User: The target is an RNase H type-1 domain-containing protein from Artemia franciscana.

Target sequence: MLRVGEIGVPPPWEENRISSRLEFNMDQDTPADLAFCMMMEKEYKGYLPLFTDGSKVDEMKHVGAAFWCPFKNVSKKFKLPPESSVFLAEVYAIKKVLEFIEESVEEDKVIICSDSKSAIQAVVNANTRAKPNRDVLICYIKLQDILKKKKVVIQWIPAHIGSLEMK

Starting minibinder: MLEEVKQSALNFMSGDNDEWENVSGEDDSEEEQKEFFRAFAKNSKRRPYARAALYLARQWEEEQ

Co-folded model of the target and the binder:
Amino acid sequence: MLRVGEIGVPPPWEENRISSRLEFNMDQDTPADLAFCMMMEKEYKGYLPLFTDGSKVDEMKHVGAAFWCPFKNVSKKFKLPPESSVFLAEVYAIKKVLEFIEESVEEDKVIICSDSKSAIQAVVNANTRAKPNRDVLICYIKLQDILKKKKVVIQWIPAHIGSLEMK
Amino acid sequence: MLEEVKQSALNFMSGDNDEWENVSGEDDSEEEQKEFFRAFAKNSKRRPYARAALYLARQWEEEQ
């Protein structure tokens, strides 16, 4: 049986696998911010965390994208075209944080945190699609290049941390 | 380290910092851009992770 991803360049999961984690272990009684810290300490010690954000601004047509690296005091925010979806904003944020990693991050281990399972899945599986979105493909290519020199994990995180107001 | 992360969280949560870019293709005035980025920052889904970043910074300083 012919499988997608066996033609041409070896699939990334065979040599320079993108590690994506779509589960976040949050006990019912543990706030998400504490659970995140426990995960970092237990599983990702020594990793530099970077956050992405894509969201619609209430009562406005436009969506915004951002990335944030707390330990380097770097963040950047973007106003996107009015036709953009929240999905595309999250992908754009991933693209920009990957550019930042390429240009400015010396650390050997990074964890990119996104609350969009769909953006994560699209980016890490872009090689299996006939016509991936342009930014999705750019993210995939950048990830492949970065993985030659660094460990990279793309971790799903909840959009809400222990606050009913945020949900 | 802790003071740097605290400042980073304050900068990230502010719509007034210098680190934004308008890629909408629209000819927005400076005030329209400020209004957007202030609203975007106010509604950021990452505001709760500021506490996580501060907690990690404290832990990592104690390990030094």

Advisor: All structures and binding effects discussed here are computed predictions, not measurements.

User: What does p.Arg46Leu do to the starting binder?

Advisor: It is predicted to be helpful, and this design becomes the reference. In binder helix 3, Arg46 forms a salt bridge with target Asp115 and a hydrogen bond to the Thr52 backbone. Leucine gives these up and rests against target Phe51, Thr52 and Asp53, suggesting that compact nonpolar packing is worth more here.

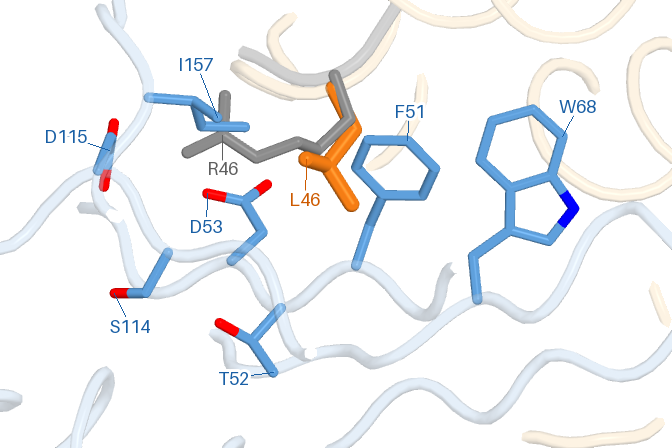
The p.Arg46Leu edit, with the old side chain gray, the new one orange, and target residues including Phe51, Asp53 and Asp115 blue. Each close-up shows one of several predicted models, with close polar atoms joined by dashes; the text counts only contacts that most of the models share.

User: What about adding p.Tyr49Phe + p.Ala52Leu?

Advisor: The pair underperforms in silico and is dropped. In helix 3, Leu52 reaches target Phe36 and Ile161, but Phe49 lacks the hydroxyl that bonds to the target's Pro158 backbone. That loss may outweigh the added packing, though the edits are not separated.

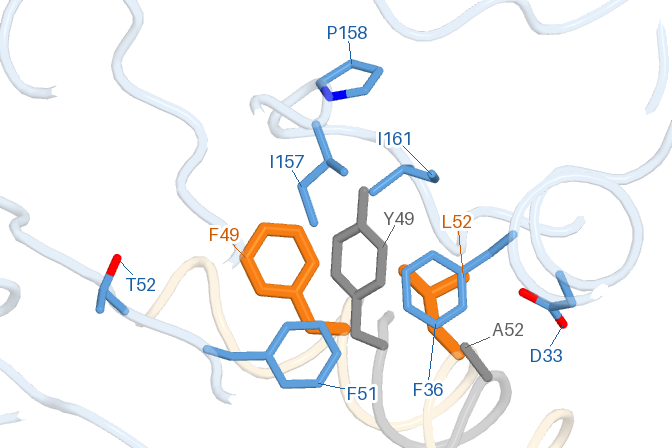
The p.Tyr49Phe + p.Ala52Leu edits with target Phe36, Phe51, Pro158 and Ile161.

User: How does p.Leu56Tyr fare?

Advisor: It is predicted to bind worse, so Leu56 stays. This helix 3 leucine lies against target Phe36, Cys37, Met40 and Phe71. Tyrosine bonds to the target's Tyr47 backbone but leaves Phe36 and Cys37, apparently a poorer fit for this hydrophobic patch.

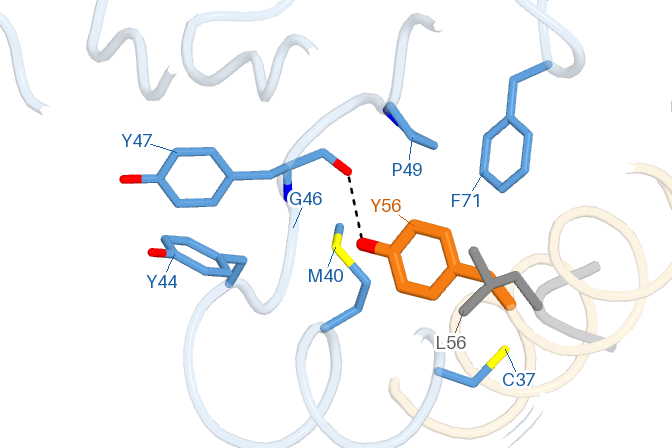
The p.Leu56Tyr edit with target Cys37, Met40, Tyr47 and Phe71.

User: And p.Tyr49Leu?

Advisor: This edit is computed to be unfavorable and is not kept. Leucine still meets target Phe51 and Ile157 and adds Ile161, but loses Phe36 and the Pro158 hydrogen bond. Both replacements for binder Tyr49 lack its hydroxyl, which hints that this group matters.

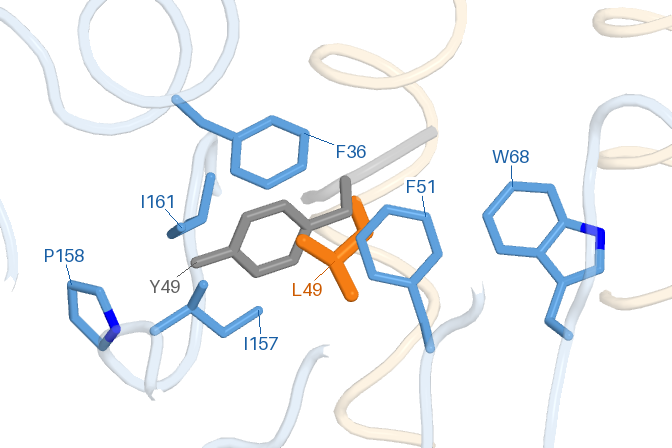
The p.Tyr49Leu edit with target Phe51, Ile157 and Pro158.

User: What happens with p.Asp18Thr + p.Ala52Tyr?

Advisor: The design outperforms the reference in silico, and both edits carry forward. Binder Ala52 touches only target Asp33, whereas tyrosine also reaches Ala32, Phe36, Phe51, Ile157 and Ile161 and bonds to the Pro158 backbone. Binder loop position 18 makes no lasting contact in either design. Filling the hydrophobic pocket is a plausible explanation, but neither edit is tested alone.

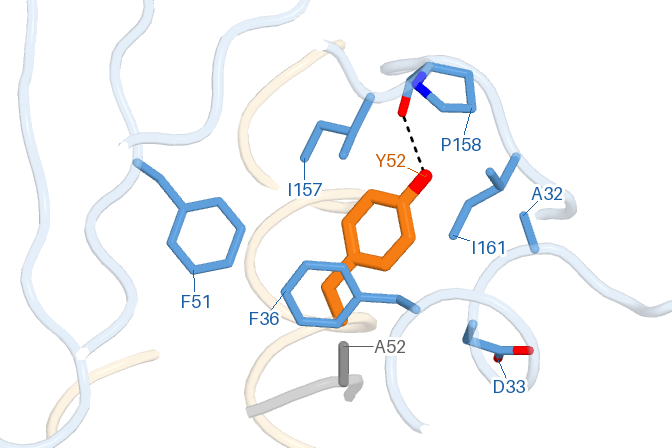
The p.Ala52Tyr edit with target Phe36, Phe51, Pro158 and Ile161.

User: What does p.Pro48Ser do?

Advisor: It is computed to be favorable and joins the reference. Like proline, serine at this helix 3 position contacts target Ala159 and Ile161. It can also donate a hydrogen bond, and its new link to the Ala159 backbone probably contributes. Binder Asn43 also gains a hydrogen bond to target Asp53.

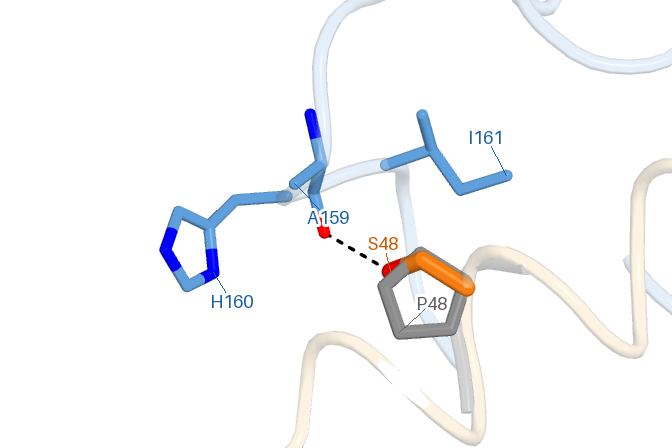
The p.Pro48Ser edit with target Ala159, His160 and Ile161.

User: How about p.Ala9Asn?

Advisor: This design is predicted to bind far worse, so Ala9 remains. Either side chain sits against target Trp68 from helix 1, and a larger, polar amide may be costly beside that ring. Farther away, binder Asn43 loses its hydrogen bonds to target Asp53 and Ser55.

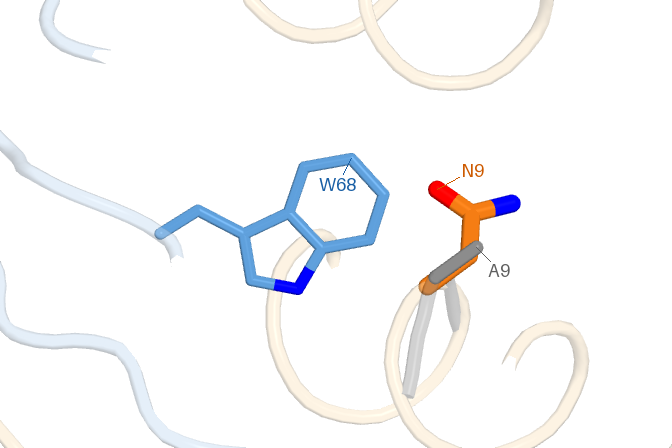
The p.Ala9Asn edit with target Trp68.

User: And p.Asn43Lys?

Advisor: It is predicted to be harmful and is set aside. In the loop before helix 3, Asn43 hydrogen-bonds to target Asp53 and Ser55, while lysine merely leans on Ser55. The short amide seems better placed for these partners than a long, charged chain.

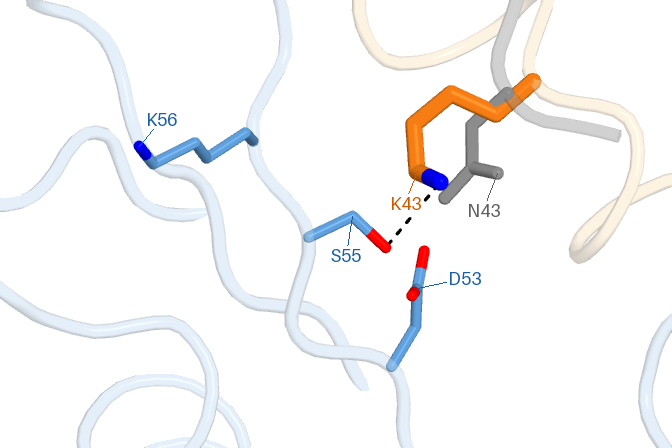
The p.Asn43Lys edit with target Asp53, Ser55 and Lys56.

User: What comes of p.Phe36Trp in the binder?

Advisor: It underperforms in silico, leaving the reference unchanged. This helix 2 phenylalanine nestles among target Val57, Met60, His62, Val63, Gly64 and Lys79. Tryptophan keeps those and adds Phe78, but binder Phe37 loses that same partner, so the larger ring may displace its neighbor.

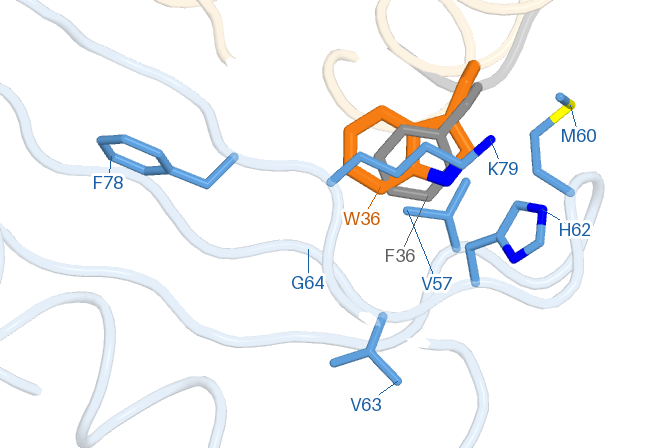
The p.Phe36Trp edit with target Val57, His62, Phe78 and Lys79.

User: What about p.Ala57Phe?

Advisor: The edit is computed to be strongly unfavorable and is discarded. Both residues touch target Phe71 from helix 3, but with phenylalanine present, binder Leu56 loses its own contact with that ring. There may be room only for something small.

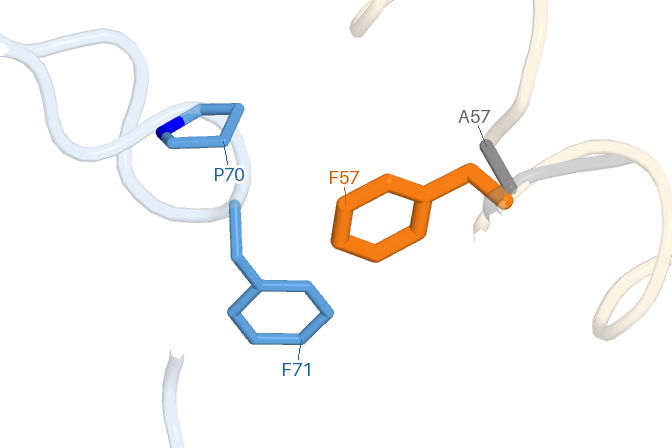
The p.Ala57Phe edit with target Pro70 and Phe71.

User: How does p.Ser14Thr compare?

Advisor: It is predicted to bind worse, so serine stays. The binder's loop backbone at Ser14 hydrogen-bonds to target Lys77, whereas Thr14 only grazes it. Threonine's branching may shift the loop.

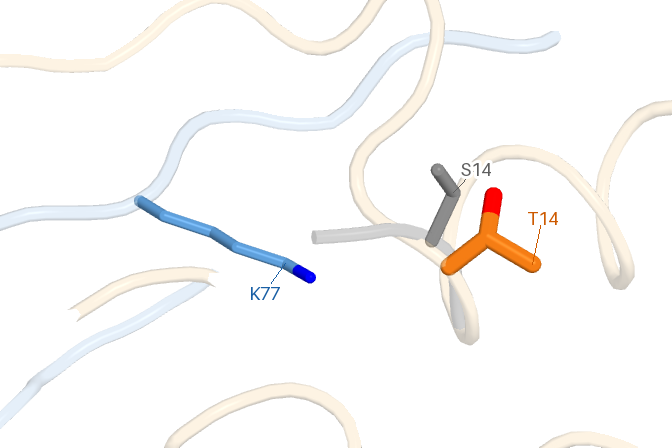
The p.Ser14Thr edit with target Lys77.

User: And p.Lys45His?

Advisor: This is predicted to be harmful, and Lys45 is retained. From helix 3, lysine forms salt bridges with target Asp53, Glu90 and Asp115 and bonds to the Gly54 backbone. Histidine hydrogen-bonds to the aspartates but, being shorter and mostly neutral, probably complements this acidic cluster less well.

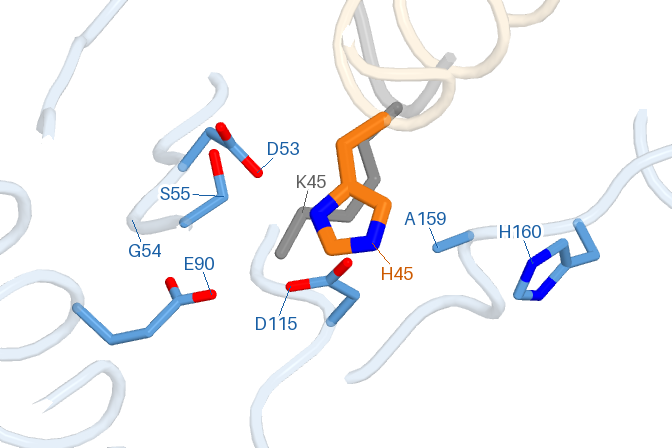
The p.Lys45His edit with target Asp53, Glu90 and Asp115.

User: What does p.Ser24Leu do?

Advisor: It underperforms in silico and is dropped. Just past the binder's strand, Ser24 pairs backbone to backbone with target Lys79. Leucine trades this for contact with target Pro81, and binder Asn22 also loses touch with Lys79, suggesting that the pairing frays.

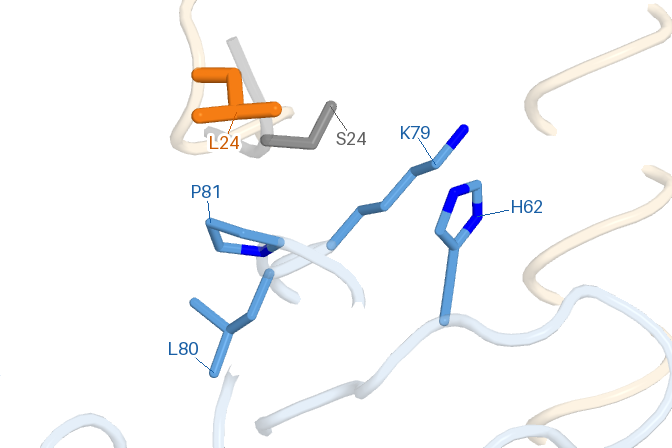
The p.Ser24Leu edit with target Lys79, Leu80 and Pro81.

User: How about p.Phe40Gly?

Advisor: The design is predicted to bind much worse, so Phe40 stays. Its ring extends from helix 2 over target Val57, Gly64, Ala65, Ala66 and Lys77. Glycine holds none of these contacts, likely leaving a cavity and loosening the helix.

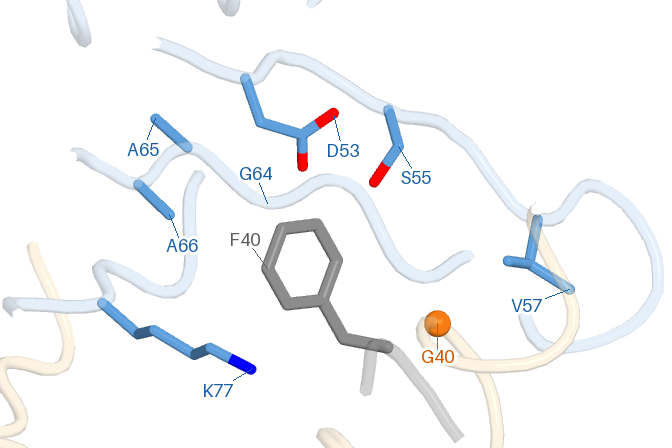
The p.Phe40Gly edit with target Val57, Gly64, Ala66 and Lys77.

User: What happens with p.Glu21Ile?

Advisor: It is computed to be unfavorable and is not adopted. Isoleucine preserves the binder strand's backbone bonds to target Lys77 and Lys79, but replaces the salt bridge to Lys76 with simple packing. The charge therefore appears useful.

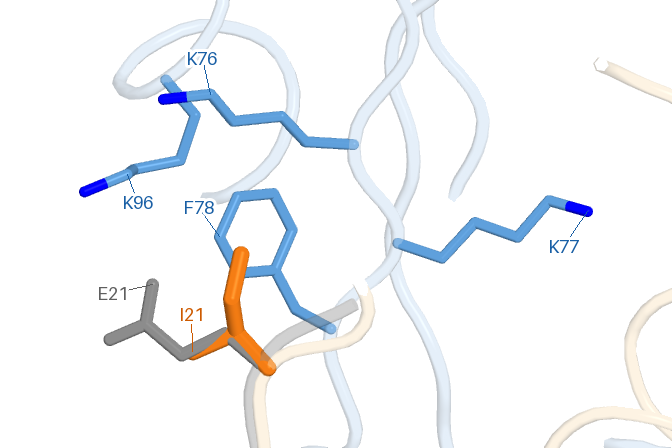
The p.Glu21Ile edit with target Lys76, Lys77 and Phe78.

User: And p.Glu63Lys?

Advisor: It underperforms the reference in silico, so Glu63 remains. Near the end of helix 3, glutamate sits close to the similarly charged target Glu41, and lysine turns that repulsion into a salt bridge. Binder Ala50 loses contact with target Trp68, but the contacts do not clearly explain the result.

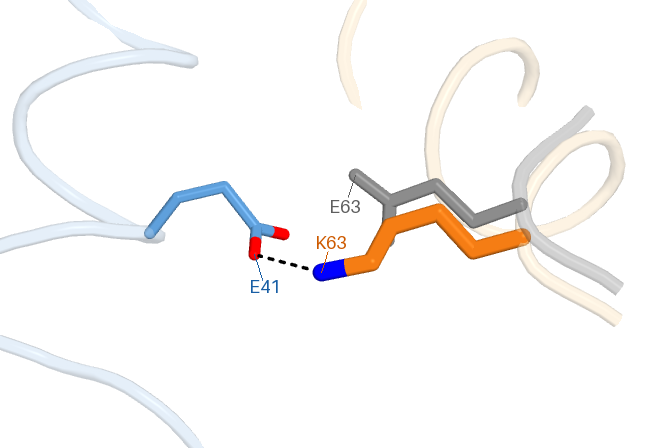
The p.Glu63Lys edit with target Glu41.

User: Which design is best overall?

Advisor: The one carrying p.Asp18Thr + p.Arg46Leu + p.Pro48Ser + p.Ala52Tyr. It is predicted to bind far better than the starting binder, with a confidently modelled interface.

Final sequence: MLEEVKQSALNFMSGDNTEWENVSGEDDSEEEQKEFFRAFAKNSKLRSYARYALYLARQWEEEQ

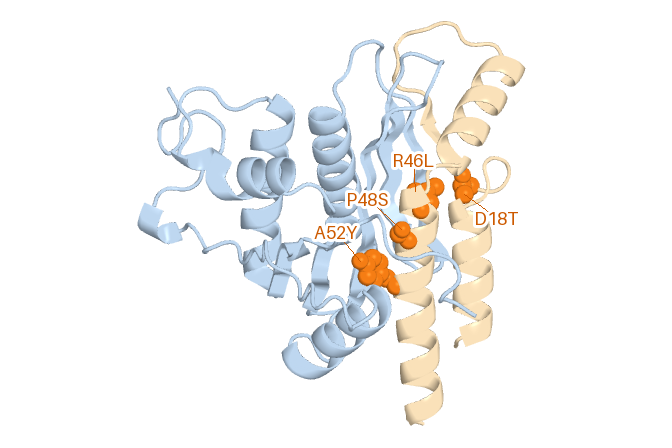
The final complex, with the target pale blue, the binder pale orange, and side chains that differ from the start as orange spheres.

User: What does this target want from a binder?

Advisor: The predictions favor nonpolar side chains sized to their sites: binder Phe36 and Phe40 over target Val57 and Gly64, binder Leu56 against target Met40 and Phe71, and leucine over arginine at binder position 46. Tyrosines at 49 and 52 combine packing around target Phe51 and Ile157 with hydrogen bonds to the target backbone. In the final model, Tyr52 bonds to target Pro158, while Tyr49 bonds to target Thr52 and Asp115.

Among polar contacts, they favor Lys45 in the target's acidic cluster, short hydrogen-bonding side chains at binder positions 43 and 48, and a strand paired with target Lys77 to Lys79, with binder Glu21 facing target Lys76.

They disfavor enlarging binder Ala9 or Ala57 beside the target's aromatic rings, removing the Phe40 ring, and putting bulkier residues at loop serines 14 and 24. A new hydrogen bond or salt bridge alone, as at binder positions 56 and 63, does not ensure better predicted binding.